Substitutions in a minibinder against a Chloroflexota STAS/SEC14 domain-containing protein

Target sequence, possibly a single domain of the protein: MTGEIDVPTIRTAILEAGKVIPEHQCNRIIGDFRETTLLMGTMDILHLYEFWIQTLKTNKVNQHESKRAIYINPDQKNREKFRFFETIAVNRNSRVKIFYEFDQAEEWIGK

Starting binder, 63 residues: MERERRRERRERLRERMEEMAERLRERLRENGDEGGAVAVLLYDPEEKIIHLRFVPAQSKEKQ

The binder's second strand pairs with the target strand at Ile30 and Asp32 through backbone hydrogen bonds. Its first strand lies against the target helix bearing Ala13 and Glu16, and its first helix reaches target Phe102, Asp103 and Glu106. All structures and effects on binding are computational predictions, not measurements. Below, target residues are labelled as such, and all others belong to the binder.

1. The substitution p.Val55Tyr is predicted to strengthen binding and is carried forward. Neither side chain at this second-strand position holds a stable contact with the target, so the benefit may be indirect. Nearby Arg53 gains a salt bridge to target Asp32, although it also approaches the like charge of target Arg34.

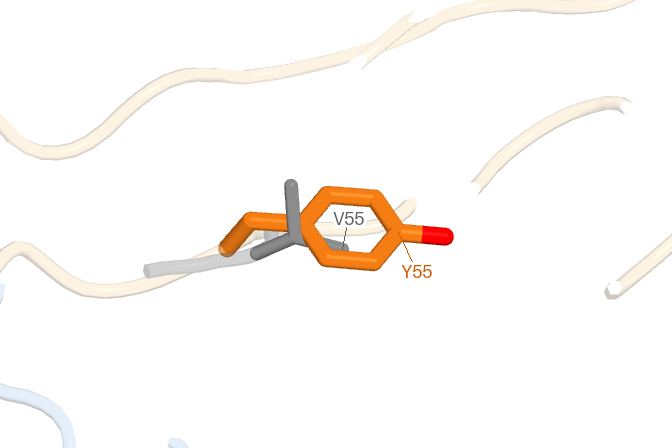
Close-up of p.Val55Tyr, with the old side chain gray and the new one orange; target residues, blue in close-ups, are too distant to appear here. The close-ups each come from a single predicted structure, whose polar contacts are dashed; the text counts only contacts that most of the models share.

2. The combination p.Arg10Tyr + p.Ala37Leu + p.Glu61Asp is expected to reduce affinity. On the helix, Tyr10 still meets target Phe102 but cannot form arginine's salt bridges to target Asp103 and Glu106. On the first strand, Leu37 rests against target Gly3, Glu4, Ile5 and Thr36, a region alanine only grazes, while loop position 61 stays unengaged. Lost charge pairing or added bulk could be responsible.

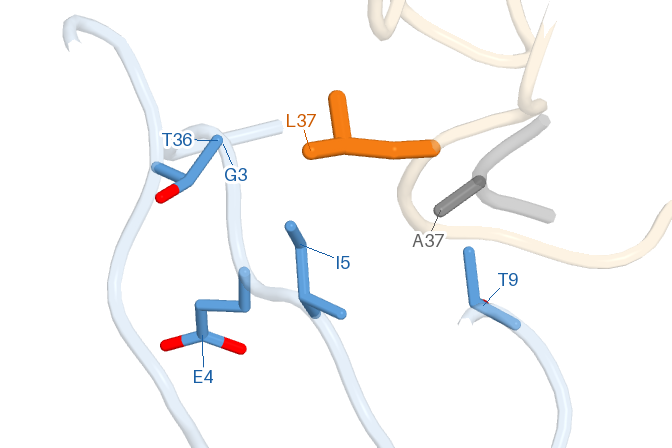
The p.Ala37Leu site with target Gly3, Glu4, Ile5, Thr9 and Thr36.

3. With p.Asn31Arg, predicted affinity is essentially unchanged, and the candidate is not retained. This helix position has no lasting contact with the target as either residue.

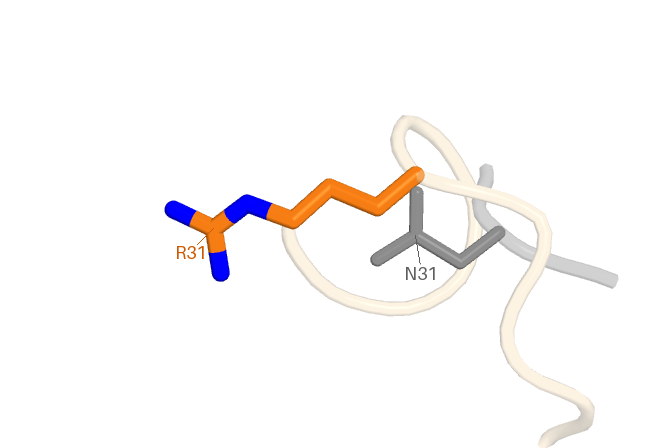
Close-up of p.Asn31Arg, with no target residue near enough to draw.

4. The p.Ile50Met candidate is predicted to bind much more weakly. Ile50 sits among target Val20, Ile21, Cys26 and Ile29, while its second-strand backbone bonds to target Arg28 and Ile30. The variant cannot be placed reliably on the target, suggesting that this hydrophobic pocket suits a branched side chain better than a longer, flexible one.

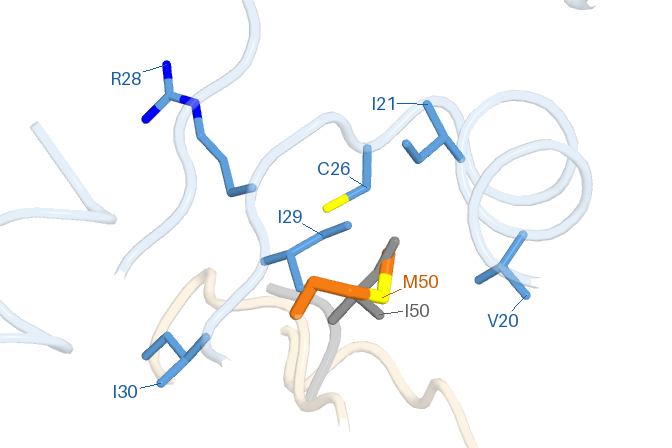
The p.Ile50Met variant overlaid on the earlier pose, with target Val20, Ile21, Cys26 and Ile29.

5. The substitution p.Tyr43Phe is expected to reduce affinity sharply. First-strand Tyr43 lies against target His24 and Cys26, whereas the variant has no dependable binding position. Only the hydroxyl is removed, which implies that it matters, but the contacts do not show why.

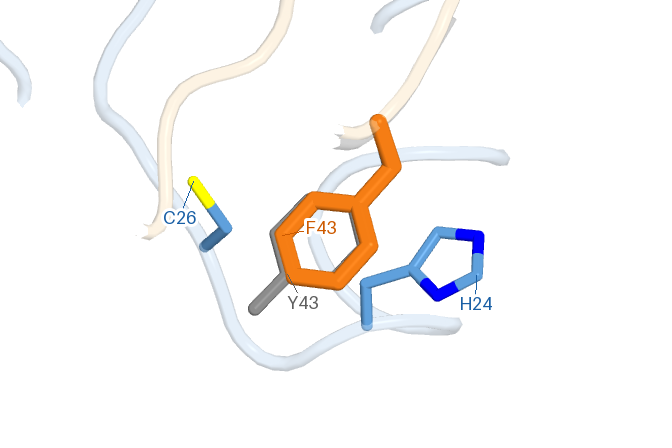
The p.Tyr43Phe site beside target His24 and Cys26.

6. Together, p.Leu52Phe + p.Phe54Val + p.Pro56Gln are predicted to weaken binding greatly. Beforehand, these second-strand residues all touch the target: Leu52 meets target Gly31, Pro56 meets target Gly3, and Phe54 nestles among target Ile5, Thr9, Ile10, Ala13, Phe33 and Thr36. The variant's placement is uncertain. An underfilled pocket at position 54 is plausible, as is crowding at 52, but neither is tested alone.

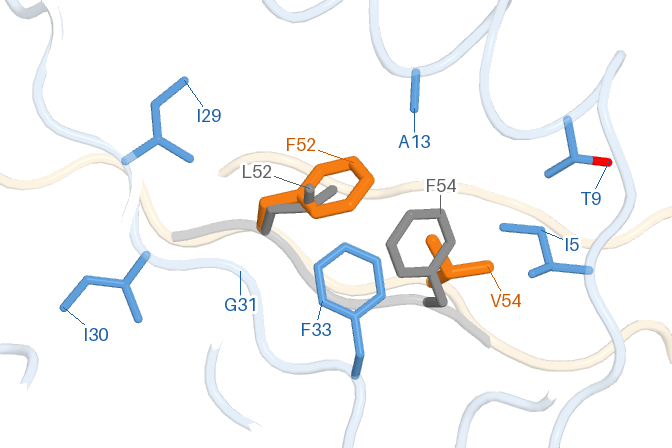
View of p.Leu52Phe + p.Phe54Val with target Ile5, Ala13, Gly31 and Phe33.

7. The candidate p.Asn31Arg + p.Ala39Tyr + p.Glu47Met is predicted to bind more tightly, and all three substitutions are kept. On the first strand, Ala39 reaches only target Ala13, whereas Tyr39 also covers target Thr12 and Glu16 and hydrogen-bonds to the latter. In the loop, Met47 replaces a like-charge approach to target Glu106 with neutral packing. Backbone bonds appear from Gly36 to target Gly3 and from Phe54 to target Asp32. Arg31 remains unengaged and is neutral alone, so the gain probably comes from Tyr39, Met47 or both.

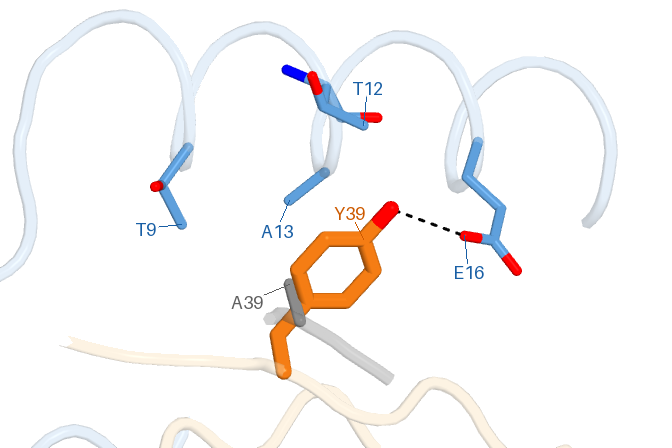
The p.Ala39Tyr site with target Thr9, Thr12, Ala13 and Glu16.

8. Expected affinity stays about level with p.Leu52Val, which is not adopted. Valine preserves the backbone bonds to target Ile30 and Asp32, suggesting that strand pairing tolerates a smaller aliphatic side chain here.

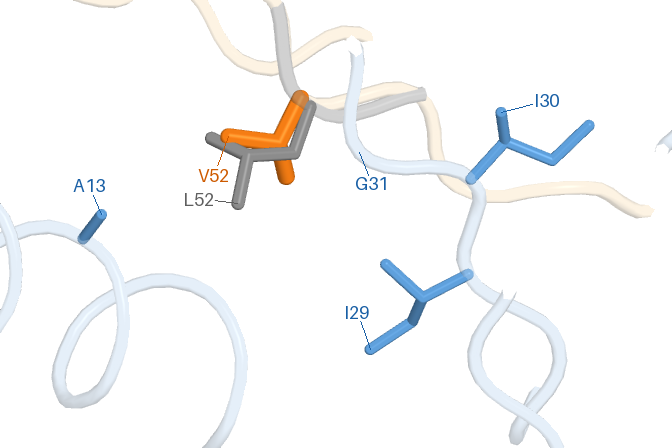
Close-up of p.Leu52Val with target Ala13, Ile29, Ile30 and Gly31.

9. The substitution p.His51Trp is predicted to weaken binding. On the second strand, tryptophan keeps histidine's contact with target Phe102 and adds target Ile30. The contacts alone do not explain the loss, though the larger ring may fit awkwardly.

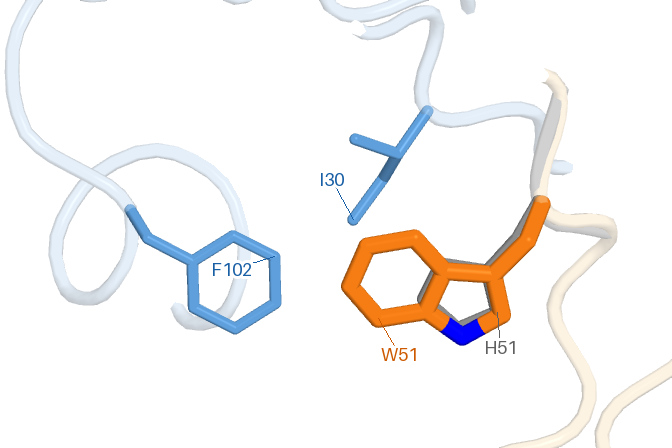
The p.His51Trp site beside target Ile30 and Phe102.

10. Combining p.Tyr39Ala + p.His51Asn + p.Tyr55Gly is expected to reduce affinity substantially. Ala39 loses the hydrogen bond to target Glu16 and only brushes target Ala13, while Asn51 scarcely reaches target Phe102. Position 55 remains marginal to the interface, and the backbone bonds to target Thr2 and Gly3 disappear. Removing the rings probably costs packing, and glycine may also loosen the strand.

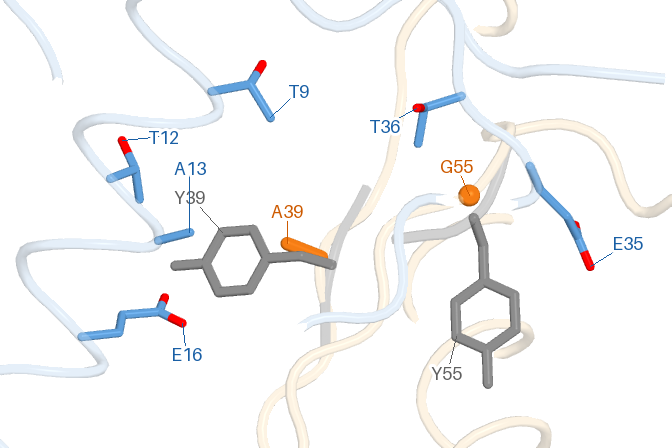
View of p.Tyr39Ala + p.Tyr55Gly with target Thr12, Ala13, Glu16, Glu35 and Thr36.

11. A binder carrying p.Tyr39Met + p.Tyr43Leu + p.Ala57Gln is predicted to bind far more weakly. Met39 touches target Ala13 and Glu16 but loses target Thr12 and the hydrogen bond. Leu43 still meets target His24 and Cys26, and loop residue Gln57 only skims target Thr2. Either tyrosine replacement could contribute, particularly given the sensitivity of position 43 in candidate 5.

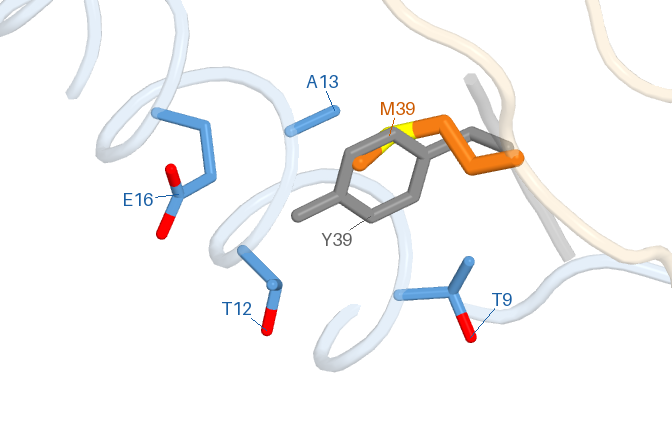
The p.Tyr39Met site with target Thr9, Thr12, Ala13 and Glu16.

12. The set p.Tyr39Gly + p.Lys48Arg + p.Ile50Ala is predicted to weaken binding severely. Gly39 loses hold of the target helix, and Ala50 keeps its backbone bonds but no longer fills its pocket. Position 48 stays at the fringe of target Cys26 and Arg28. Strand pairing appears insufficient without side-chain packing.

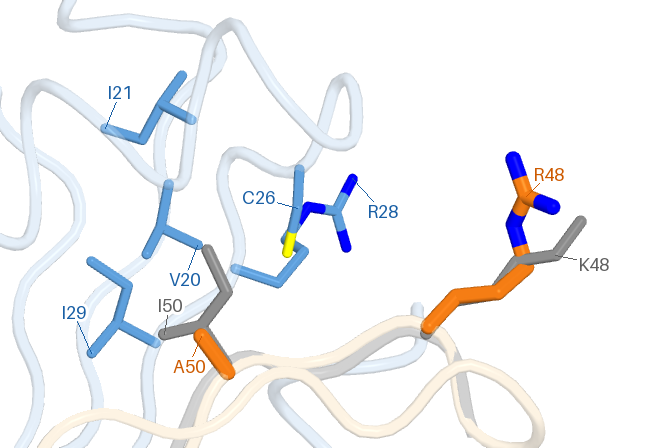
View of p.Ile50Ala + p.Lys48Arg with target Val20, Ile21, Cys26, Arg28 and Ile29.

13. On its own, p.Ala37Lys is expected to reduce affinity greatly. Lysine trades alanine's contact with target Ile5 for target Asp6 and Thr9, forming a salt bridge to the aspartate. However, the backbone bonds from Gly36 to target Gly3 and from Gln58 to target Thr2 are lost. The long side chain may displace the target's N-terminal segment.

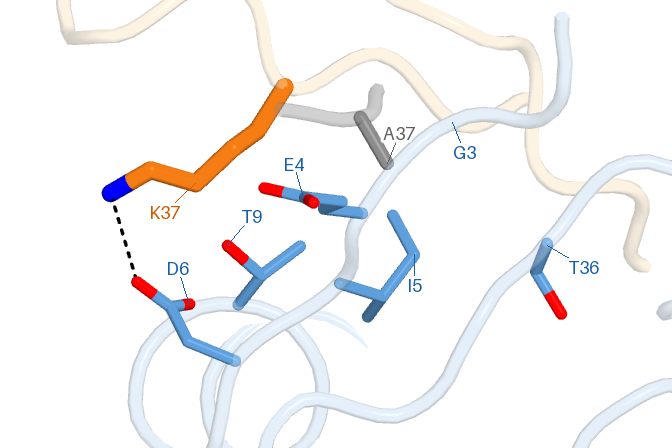
The p.Ala37Lys site with target Gly3, Ile5, Asp6 and Thr9.

14. The candidate p.Leu41Tyr + p.Ile49Lys + p.Leu52Met is predicted to bind much more weakly. In the best design so far, first-strand Leu41 lies on target Glu16 and Ala17, second-strand Ile49 meets target Ile30 and Ile109, and Leu52 pairs with the target strand. No reliable arrangement emerges for the variant. Placing a charge against two isoleucines is a plausible cause, though the other substitutions may contribute.

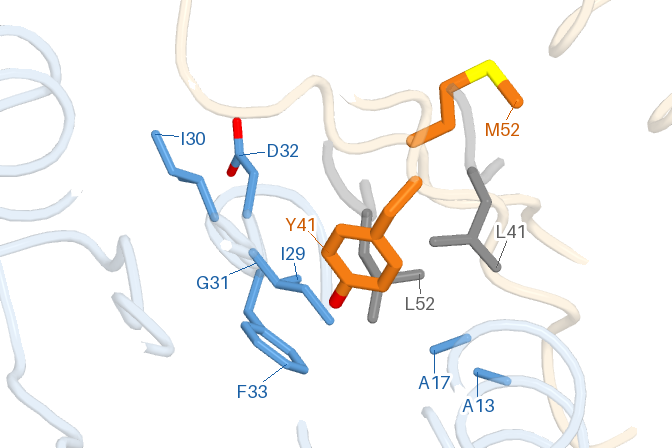
The p.Leu41Tyr + p.Leu52Met sites overlaid on the earlier pose, with target Ala13, Ala17, Ile30 and Phe33.

15. Introducing p.Ala37Gln is predicted to weaken binding. Glutamine keeps the contact with target Ile5 and hydrogen-bonds to the backbone of target Glu4, but bonds to target Thr2, Gly3 and Asp32 are lost elsewhere. As with lysine, a larger residue seems to gain local contacts at the expense of backbone pairing.

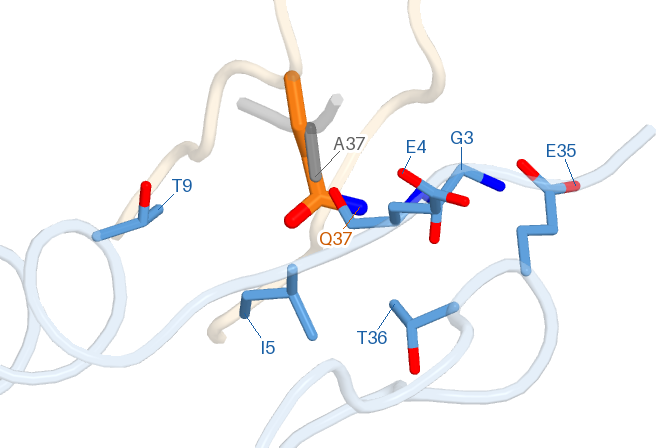
Close-up of p.Ala37Gln with target Gly3, Glu4, Ile5 and Thr36.

16. The substitution p.Val38Ile is expected to enhance affinity and is carried forward. Neither residue at this first-strand position steadily touches the target. Elsewhere, Leu52 gains packing against target Ala13 and Tyr55 against target Glu35, while Arg10 loses its salt bridge to target Glu106. The extra methyl group may act by adjusting the binder's internal packing.

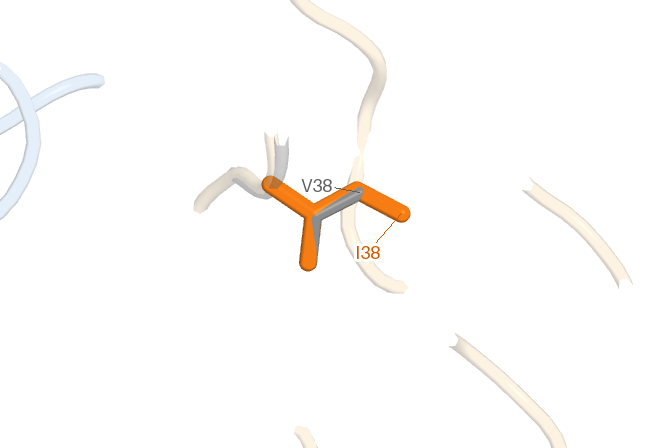
Close-up of p.Val38Ile, with no target residue within drawing range.

17. The p.Lys60Gln candidate has about the same predicted affinity and is not kept. It removes a loop salt bridge to target Glu35, suggesting that this pair contributes little.

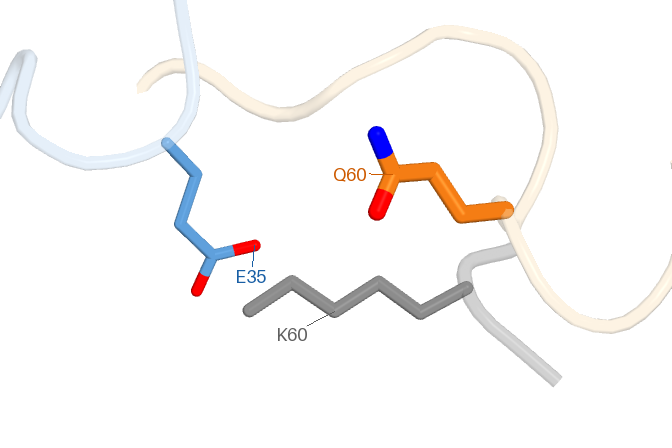
The p.Lys60Gln site beside target Glu35.

The best design overall is candidate 16, which carries p.Asn31Arg + p.Val38Ile + p.Ala39Tyr + p.Glu47Met + p.Val55Tyr. It is predicted to bind far more tightly than the starting binder, and its interface is modelled with confidence.

Final sequence: MERERRRERRERLRERMEEMAERLRERLRERGDEGGAIYVLLYDPEMKIIHLRFYPAQSKEKQ

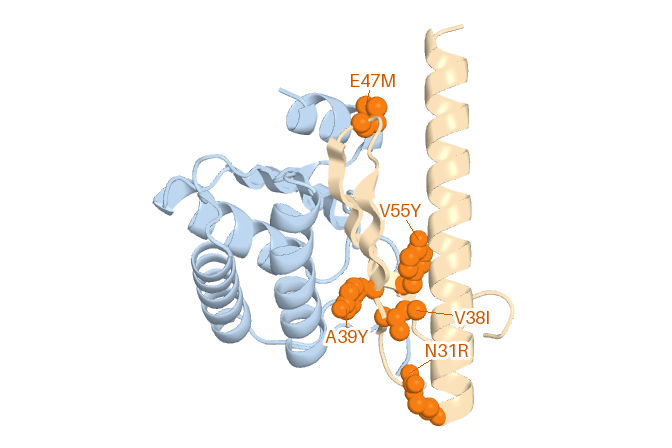
The final complex, with the target pale blue, the binder pale orange and side chains that differ from the start as orange spheres.

The predictions favor a binder whose backbone at positions 50, 52 and 54 pairs with target Arg28, Ile30 and Asp32, supported by hydrophobic side chains. Branched Ile50 has the clearest support, while the evidence for Ile49 and Phe54 comes from combined substitutions. Position 52 accepts leucine or valine, and position 51 prefers histidine to tryptophan. On the first strand, the predictions favor tyrosine at 43 and probably at 39, with a small alanine at 37 beside the target's N terminus. Ile38 and Tyr55 help, perhaps indirectly. Near target Asp103 and Glu106, a positive residue at 10 and a neutral one at 47 appear suitable. The changes to avoid are enlarging position 37, removing the Tyr43 hydroxyl, and shrinking or charging the hydrophobic anchors.